Mutations in a minibinder against bacterial alanine racemase

Target, bacterial alanine racemase: MNNTKISTSLSWIEVSRENILNNIRVIRKKIGPDIKIAAVVKANAYGHGYHEIAQILEDEQIEFLAVHSLEEAFILNEGGYSPELLIVGYVPYDQLNEAVESGFHLTVYNTDTIRQLEKLKTSKKAKIHLKLETGTNRQGIDEKELPSFIGLLKNTKKIDLIGASTHFANIEDTTDHSYAQSQLDRYKEILAEIENAGLEIPIKHTASSAASLLFSKTHYNMIRFGISLYGLWPSKETYLSYRLAGGENNLLTPALTWKTKVAQIKNVPKGSFIGYGCTYRTTADSKIAVLPLGYYDGYDRKLSNLGYVLIKGERAQVRGRICMDNIMVDVTNIPNVKIEDEVVLLGRQDGDVITAEQMASWAQTINYEIVARINPLLPRKII

Starting minibinder: SKYSAEEQFQFGKQALRNYRENGIDAVEDLIDAAWGDDDTLTYDEKKEKAKDVLLEVLDEEDK

Predicted complex (target, then binder):
């Protein structure tokens, strides 16, 4: 679908080049010139667009574009960008040859994956990063399996050990960093064990956005910069920790604006019901704008009767249940609203803003989910 | 809550001062001051409210 279409769209995403560049340059200033950045662009670059983000970052000294899957790696590989591709997720055994032939970096946490890589017919060496379990209990090599990994890697001619990673479970807690410190201590112990066995680890990386922003001791050789690349804070805790340490409120700038247009304006008498299930009844003669998007586009149905949009710089409350492809909003007190007037669902309009955090609060979720679930079929435009 | 939004904000200002001057955890200090006796809220709910108030205080200081 549809970037080859004429530019008329019912709903679309605008991505600010300037704001993305601000966010990456802010973290570059904090980590210095020698620490590598893996820009995390999984899930359609957290809803911002694979190619749009990769294009913006081309000249920004990015070592890797980090993705979840081989499919995402191929999408980005089609663009011919200069950063290498790092797959942080799982690659099925029958796809390993293709991944190695393409030169992608693989994240490894199963001994069987190493054995499968040894069996590949390709002349290319697999480039791997070991994912180490330190306490998050998600992906990672368990302590008791580490000797097996070391043994397999010492004797290989088909695998280059490039890096070793871990992931923190609780890095941003303002009151107790002891768990994150224990994870870091465990990571250091495992690194020492691998290196004492004679294996080199050129790229050590532990820090995602929260650790990158808060704790320089977690930077090692590389950071994995994801949510904050897009100008969003990983959590309220992370932002509060930053601010308590003396940080200013303008460090990161959100890059995404989600827009649509008014499709119809209706005068609706007092006492009328709006939408399916009669969940909203008008309390006065009302003017209702119908917007041509709904939950299929990623506008969470939980925003029904709770959210608002921006039209002419004013807040227009969502009235009634959000439909698959339609939202009704109250424009009674907004003068001069017309068909095809621009509507902001997420982002700034004039002197007002709707943040991903505000939408997350209405939907009882987090800012990651709000942006990541915006339908990838909607057009993205760099502005 | 037995305290108004303005009273909570003032407790937040004091918690921030206590943190800066004596290293007292601002979130826990504010929880105790504003919601210590509030049996209708869980600890996690109190914690979320305290974080919101502290950020409001910090945002006001930026003005």
């Amino acid at each position: 679908m549809n970037n080859t279409k004429i530019s008329t769209s019912l709903s679309w995403i605008e991505v600010s080049r300037e704001n993305i560049l601000n966010n990456i340059r802010v973290i570059r200033k904090k980590i210095g010139p020698d620490i590598k950045i893996a820009a995390v662009v999984k899930a359609n670059a957290y809803g911002h667009g694979y190619h749009e983000i990769a294009q913006i970052l081309e000249d920004e000294q990015i070592e890797f574009l980090a993705v979840h899957s081989l499919e995402e790696a191929f999408i980005l590989n089609e663009g011919g960008y200069s950063p290498e591709l790092l797959i942080v997720g799982y690659v099925p055994y029958d796809q390993l040859n293709e991944a190695v032939e393409s030169g992608f970096h693989l994240t490894v946490y199963n001994t069987d994956t190493i054995r499968q890589l040894e069996k590949l017919k390709t002349s290319k060496k697999a480039k791997i990063h070991l994912k180490l379990e330190t306490g998050t209990n998600r992906q990672g090599i368990d302590e008791k399996e580490l000797p097996s990994f070391i043994g397999l890697l010492k004797n290989t001619k088909k695998i280059d050990l490039i890096g070793a990673s871990t992931h923190f479970a609780n890095i941003e807690d303002t009151t107790d960093h002891s768990y994150a410190q224990s994870q870091l201590d465990r990571y250091k112990e495992i690194l020492a064990e691998i290196e004492n066995a004679g294996l080199e680890i050129p790229i050590k990386h532990t820090a995602s956005s929260a650790a990158s922003l808060l704790f320089s001791k977690t930077h090692y050789n590389m950071i994995r910069f994801g949510i904050s690349l897009y100008g969003l804070w990983p959590s309220k805790e992370t932002y509060l920790s930053y601010r308590l340490a003396g940080g200013e409120n303008n460090l990161l700038t959100p890059a995404l604006t989600w827009k649509t247009k008014v499709a119809q304006i209706k005068n609706v008498p007092k006492g009328s019901f709006i939408g399916y299930g009669c969940t909203y009844r008008t309390t006065a003669d009302s003017k209702i704008a119908v917007l041509p998007l709904g939950y299929y586009d990623g506008y969470d149905r939980k925003l029904s009767n709770l959210g608002y949009v921006l039209i002419k710089g004013e807040r227009a409350q969502v009235r009634g249940r959000i439909c698959m492809d339609n939202i009704m909003v109250d424009v009674t007190n907004i003068p001069n609203v017309k068909i095809e007037d621009e509507v902001v669902l997420l982002g700034r309009q004039d002197g007002d803003v709707i943040t991903a955090e505000q939408m997350a609060s209405w939907a009882q979720t987090i800012n990651y989910e709000i942006v990541a679930r915006i339908n990838p079929l909607l057009p993205r435009k760099i502005i | 809550s037995k305290y108004s939004a303005e009273e909570q904000f003032q407790f937040g200002k004091q918690a921030l001062r206590n943190y800066r001057e004596n290293g007292i955890d601002a979130v826990e200090d504010l929880i105790d001051a504003a919601w210590g006796d509030d049996d209708t809220l869980t600890y996690d709910e109190k914690k979320e409210k305290a974080k919101d108030v502290l950020l409001e205080v910090l945002d006001e200081e930026d003005k």

All structures and outcomes here are computed rather than measured, with each effect judged by comparing the predicted interfaces of two designs.

Trial 1 makes the mutation Leu58Asp in the starting design, which serves as the first baseline. Leu58, in the binder's third helix, rests against target Arg243 and shares a backbone hydrogen bond with it. The result is a large predicted loss of binding, and Leu58 stays. The variant cannot be placed on the target with confidence, so its contacts are unknown. Aspartate might seem a natural partner for arginine, but the site probably needs leucine's nonpolar surface, and aspartate also tends to destabilize helices.

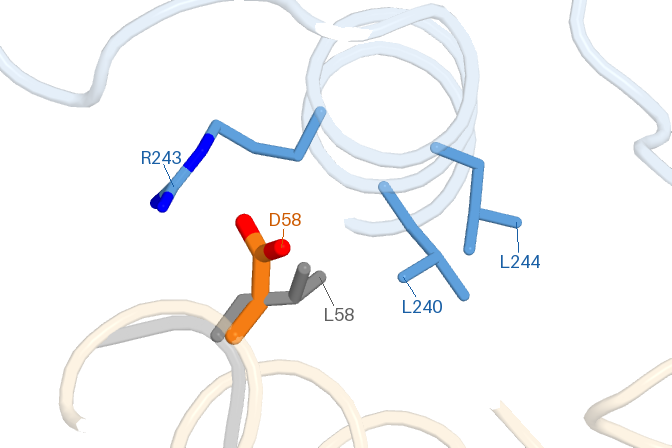
Leu58Asp laid onto the baseline pose near target Leu240, Arg243 and Leu244, with the old side chain gray, the new one orange and target residues blue. Each close-up shows one of several predicted models, with close polar atoms joined by dashes; the description keeps to bonds found in a majority of the models.

Trial 2 shortens an acidic side chain in the third helix with Glu48Asp. Glu48 forms a salt bridge with target Lys236 but also lies near the like charge of target Glu237. Computed binding is essentially unchanged, and the baseline stands. Asp48 keeps the salt bridge and is no longer close to Glu237, which suggests that either acid can serve Lys236 and that the repulsion costs little.

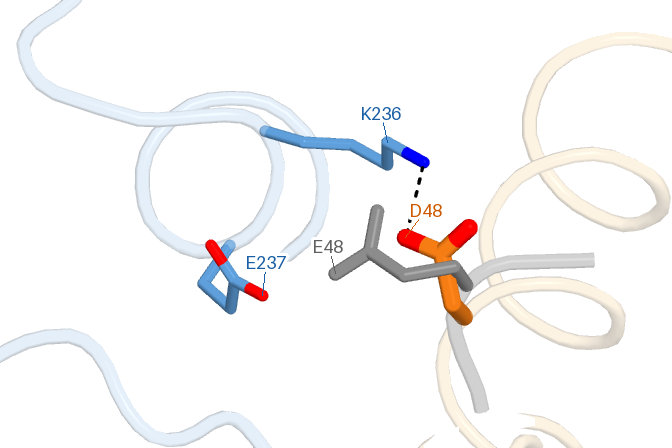
Glu48Asp beside target Lys236 and Glu237.

Trial 3 tests Lys47Asn, one position earlier in the same helix, where the lysine only grazes target Asp173. The mutation is predicted to be tolerated, without benefit, and is not kept. Asn47 has no consistent contact with the target; apparently there is little to lose here in this baseline.

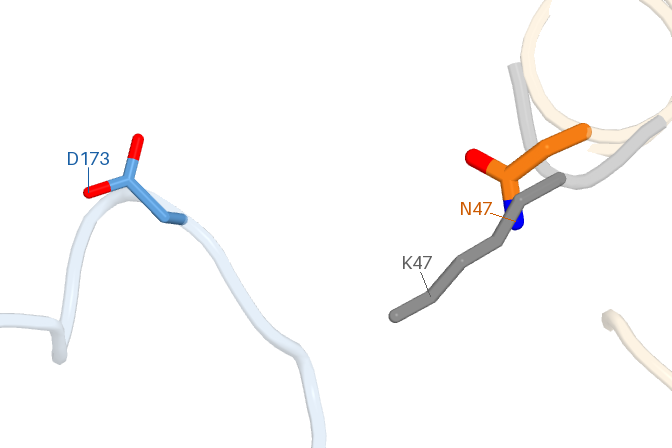
Lys47Asn with target Asp173.

Trial 4 moves to the second helix with Glu28Asn. The glutamate makes only marginal contact with target Thr175. Predicted binding holds level, so Glu28 remains. Asn28 does settle against Thr175, but a small polar side chain probably buries too little surface to matter.

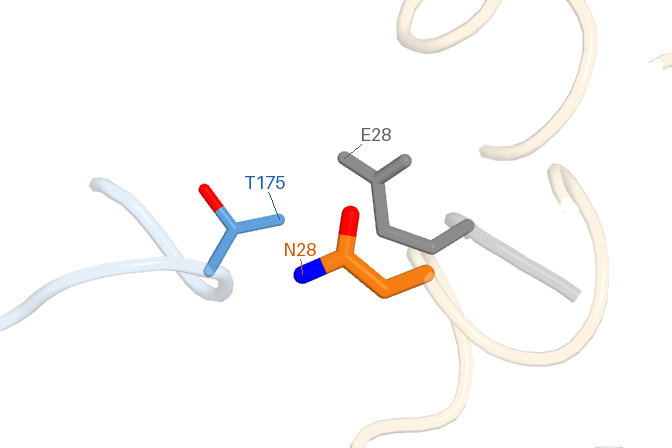
Glu28Asn with target Thr175.

Trial 5 introduces Asp25Trp in the loop before the second helix, where the aspartate lies against target Thr175. There is neither a predicted gain nor a loss, and the baseline is retained. Trp25 spreads over target Thr174, Thr175 and Leu244. The contacts do not explain why this wider footprint brings no advantage.

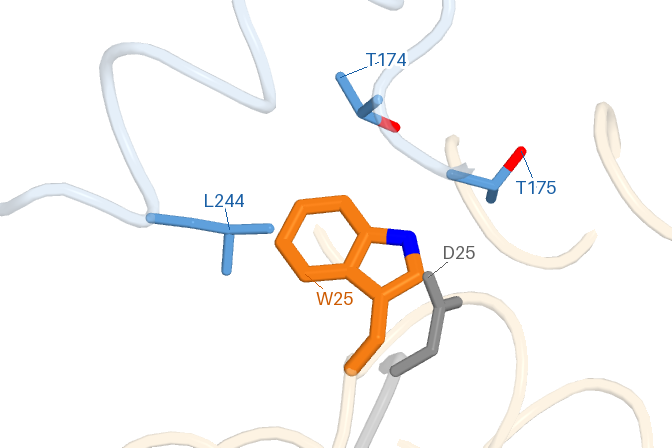
Asp25Trp near target Thr174, Thr175 and Leu244.

Trial 6 enlarges an aromatic residue of the first helix with Tyr19Trp. Tyr19 leans on target Leu244. The exchange is computed to be neutral, and tyrosine stays. Trp19 still touches Leu244 and adds a hydrogen bond to its backbone. Either ring seems able to cover the leucine, and the new bond may simply replace one with water.

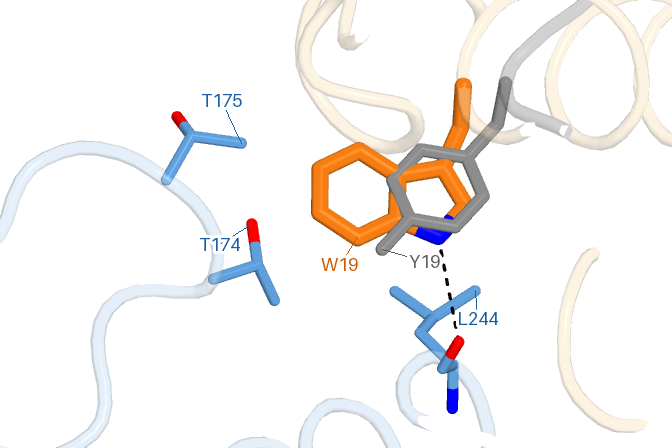
Tyr19Trp with target Thr174, Thr175 and Leu244.

Trial 7 places Ala26Pro at the start of the second helix, where alanine has no lasting contact with the target. The mutation is predicted to boost binding and joins the baseline. Pro26 sits against target Leu244, and neighboring binder Asp25 gains a hydrogen bond to target Thr175, although binder Asp62 loses its packing against target Asn249. Proline is well suited to the first turn of a helix, so it may both supply nonpolar surface for Leu244 and steady the preceding loop.

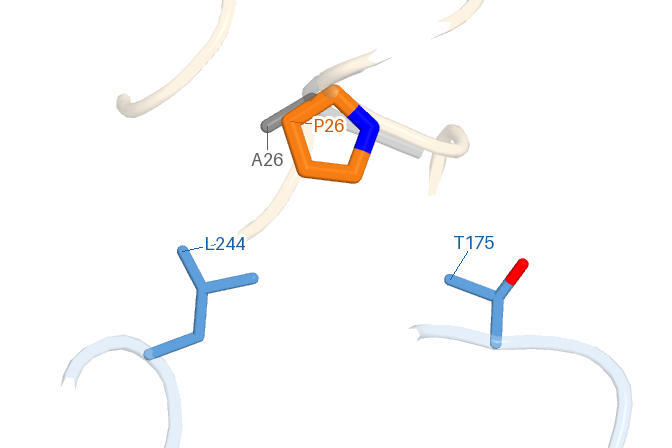
Ala26Pro near target Thr175 and Leu244.

Trial 8 adds Lys51Met to the Pro26 design. Lys51, in the third helix, lies against target Lys236, Glu237 and Leu240, forming a salt bridge with Glu237. Computed binding goes up sharply, and Met51 is carried forward. Methionine touches the same residues without the salt bridge, while binder Lys47 now contacts Glu237 and pairs with its charge. The likely reason for the gain is that a flexible, uncharged side chain better suits Leu240 and the nonpolar stems of Lys236 and Glu237, with Lys47 taking over the ionic role.

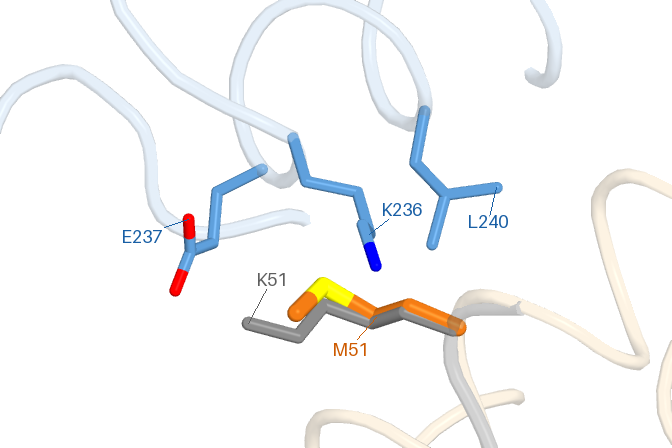
Lys51Met among target Lys236, Glu237 and Leu240.

Trial 9 changes the same position with Met51Asn, replacing the methionine that spans target Lys236, Glu237 and Leu240. This is predicted to be severely damaging, and Met51 stays. Asn51 reaches Lys236 and Leu240 but no longer Glu237. Taken with the previous trial, this implies that removing the positive charge is not enough: the position seems to need length and nonpolar character together.

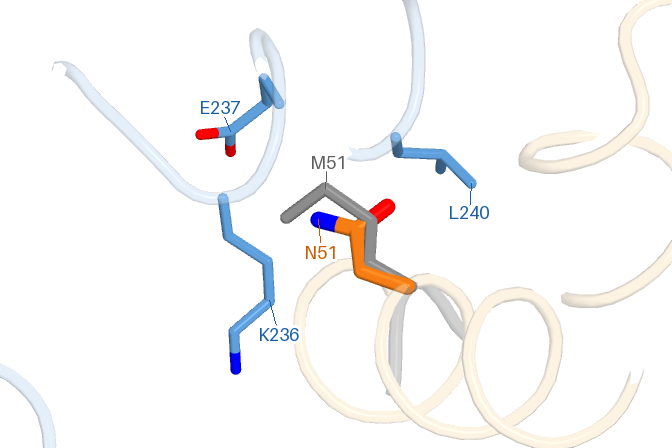
Met51Asn among target Lys236, Glu237 and Leu240.

Trial 10 lengthens an acid near the end of the third helix with Asp62Glu. Asp62 has a salt bridge to target Arg243 and a hydrogen bond to target Asn249. Computed binding stays about where it is, as does the baseline. Glu62 preserves both interactions and also rests against Asn249, so extra reach alone appears to offer little.

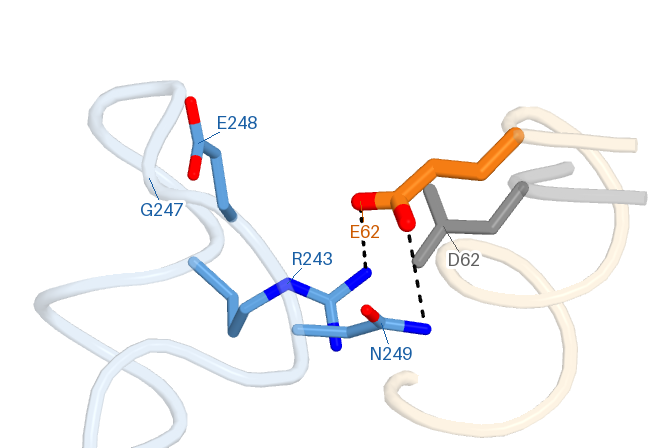
Asp62Glu near target Arg243, Gly247, Glu248 and Asn249.

Trial 11 returns to the first helix with Tyr19Val. In the current baseline, Tyr19 touches both Thr175 and Leu244 of the target. The mutation is predicted to diminish binding and is set aside. Val19 makes no reliable target contact, and the hydrogen bond from binder Asp25 to Thr175 disappears too. Since tryptophan is tolerated in trial 6, the position probably needs a large side chain to reach the target and perhaps to support the nearby binder loop.

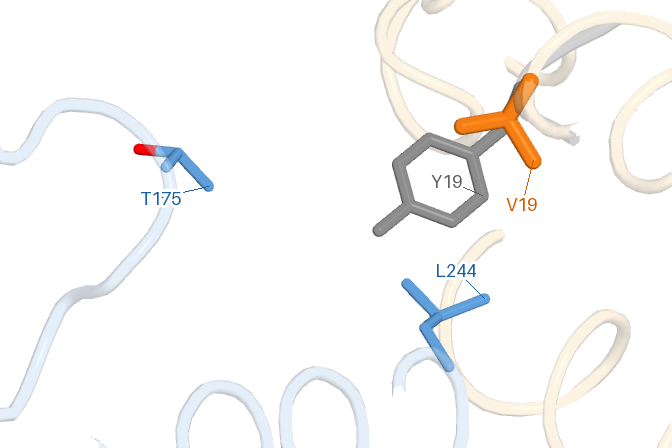
Tyr19Val with target Thr175 and Leu244.

Trial 12 tests Leu58Tyr in the third helix, where leucine has its side-chain contact and backbone hydrogen bond with target Arg243. The change is computed to be unfavorable, so leucine is retained. Tyr58 touches target Leu240, Arg243 and Leu244 and hydrogen bonds to the Arg243 backbone. Elsewhere on the binder, Tyr19 gains a hydrogen bond to the Leu244 backbone and Asp62 gains packing against target Asn249. However, binder Lys47 leaves target Glu237 for a salt bridge with target Asp173, and binder Leu55 loses contact with Arg243. The bulky ring may shift the helix, disturbing interactions worth more than those it adds.

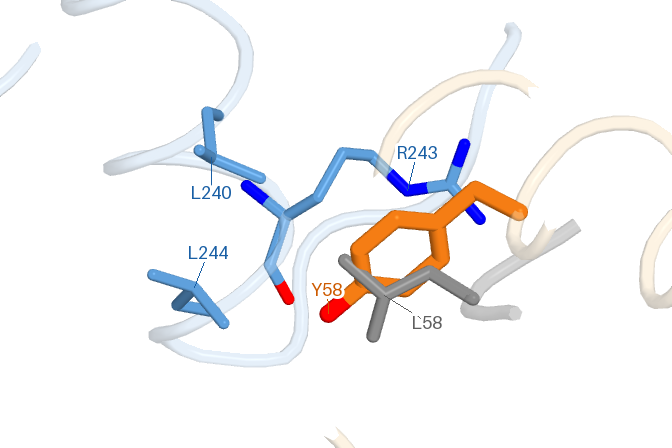
Leu58Tyr beside target Leu240, Arg243 and Leu244.

Trial 13 makes Asp62Gln, replacing the acid that pairs with target Arg243 and hydrogen bonds to target Asn249. The outcome is a predicted gain, and the mutation is kept. Gln62 gives up the salt bridge but hydrogen bonds to Arg243, Asn249 and the Asn249 backbone, while lying against Asn249 and target Glu248. Binder Asp59 also gains a hydrogen bond to Asn249. Glutamate has similar length yet makes no difference in trial 10, so the benefit probably comes from the neutral amide, which can both donate and accept hydrogen bonds and approach Glu248 without repulsion.

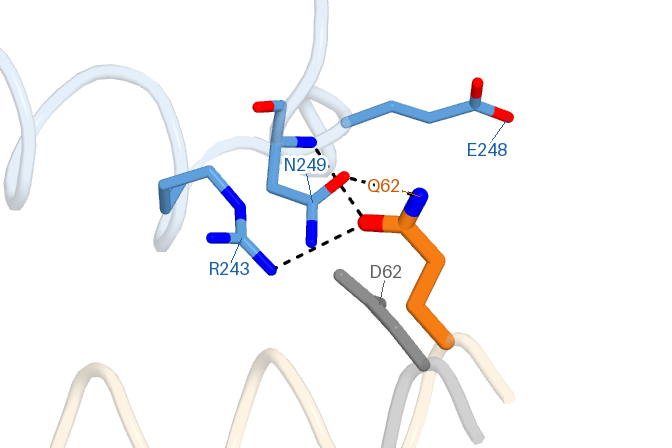
Asp62Gln near target Arg243, Glu248 and Asn249.

The best design overall carries Ala26Pro, Lys51Met and Asp62Gln. It is predicted to bind far better than the start, and its interface is modelled with confidence.

Final minibinder: SKYSAEEQFQFGKQALRNYRENGIDPVEDLIDAAWGDDDTLTYDEKKEKAMDVLLEVLDEEQK

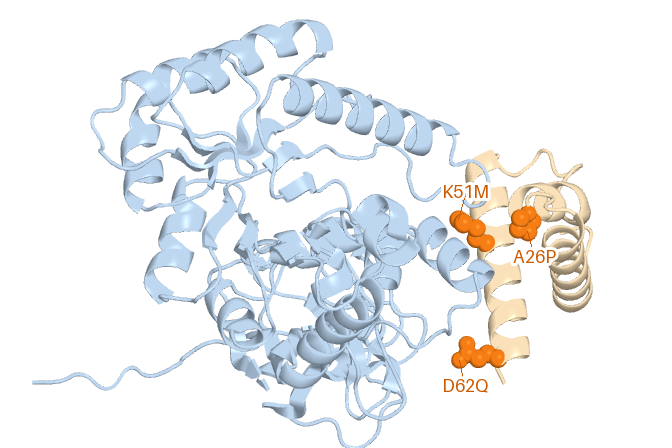
The final complex, with the target pale blue, the binder pale orange and the side chains from Ala26Pro, Lys51Met and Asp62Gln as orange spheres.

The predictions favor a binder whose third helix lays nonpolar side chains along the target helix from Lys236 to Leu244. Binder Met51, Leu54 and Leu55 gather around target Leu240, and binder Leu58 meets target Arg243. Position 51 does best with long, nonpolar methionine, and position 58 with medium-sized leucine. Salt bridges border this strip: binder Lys47 with target Glu237, binder Glu48 and Asp52 with target Lys236, and binder Asp59 with target Arg243. At position 62, glutamine is preferred over either acid beside target Glu248 and Asn249. A second patch favors a large aromatic at binder position 19 and proline at 26 against target Leu244, with binder Asp25 hydrogen bonded to target Thr175.

The predictions argue against lysine or a short polar residue at 51, a short acid or bulky ring at 58, and a small side chain at 19. Extra contacts alone do not ensure better computed binding, as tryptophan at 19 or 25 and tyrosine at 58 show.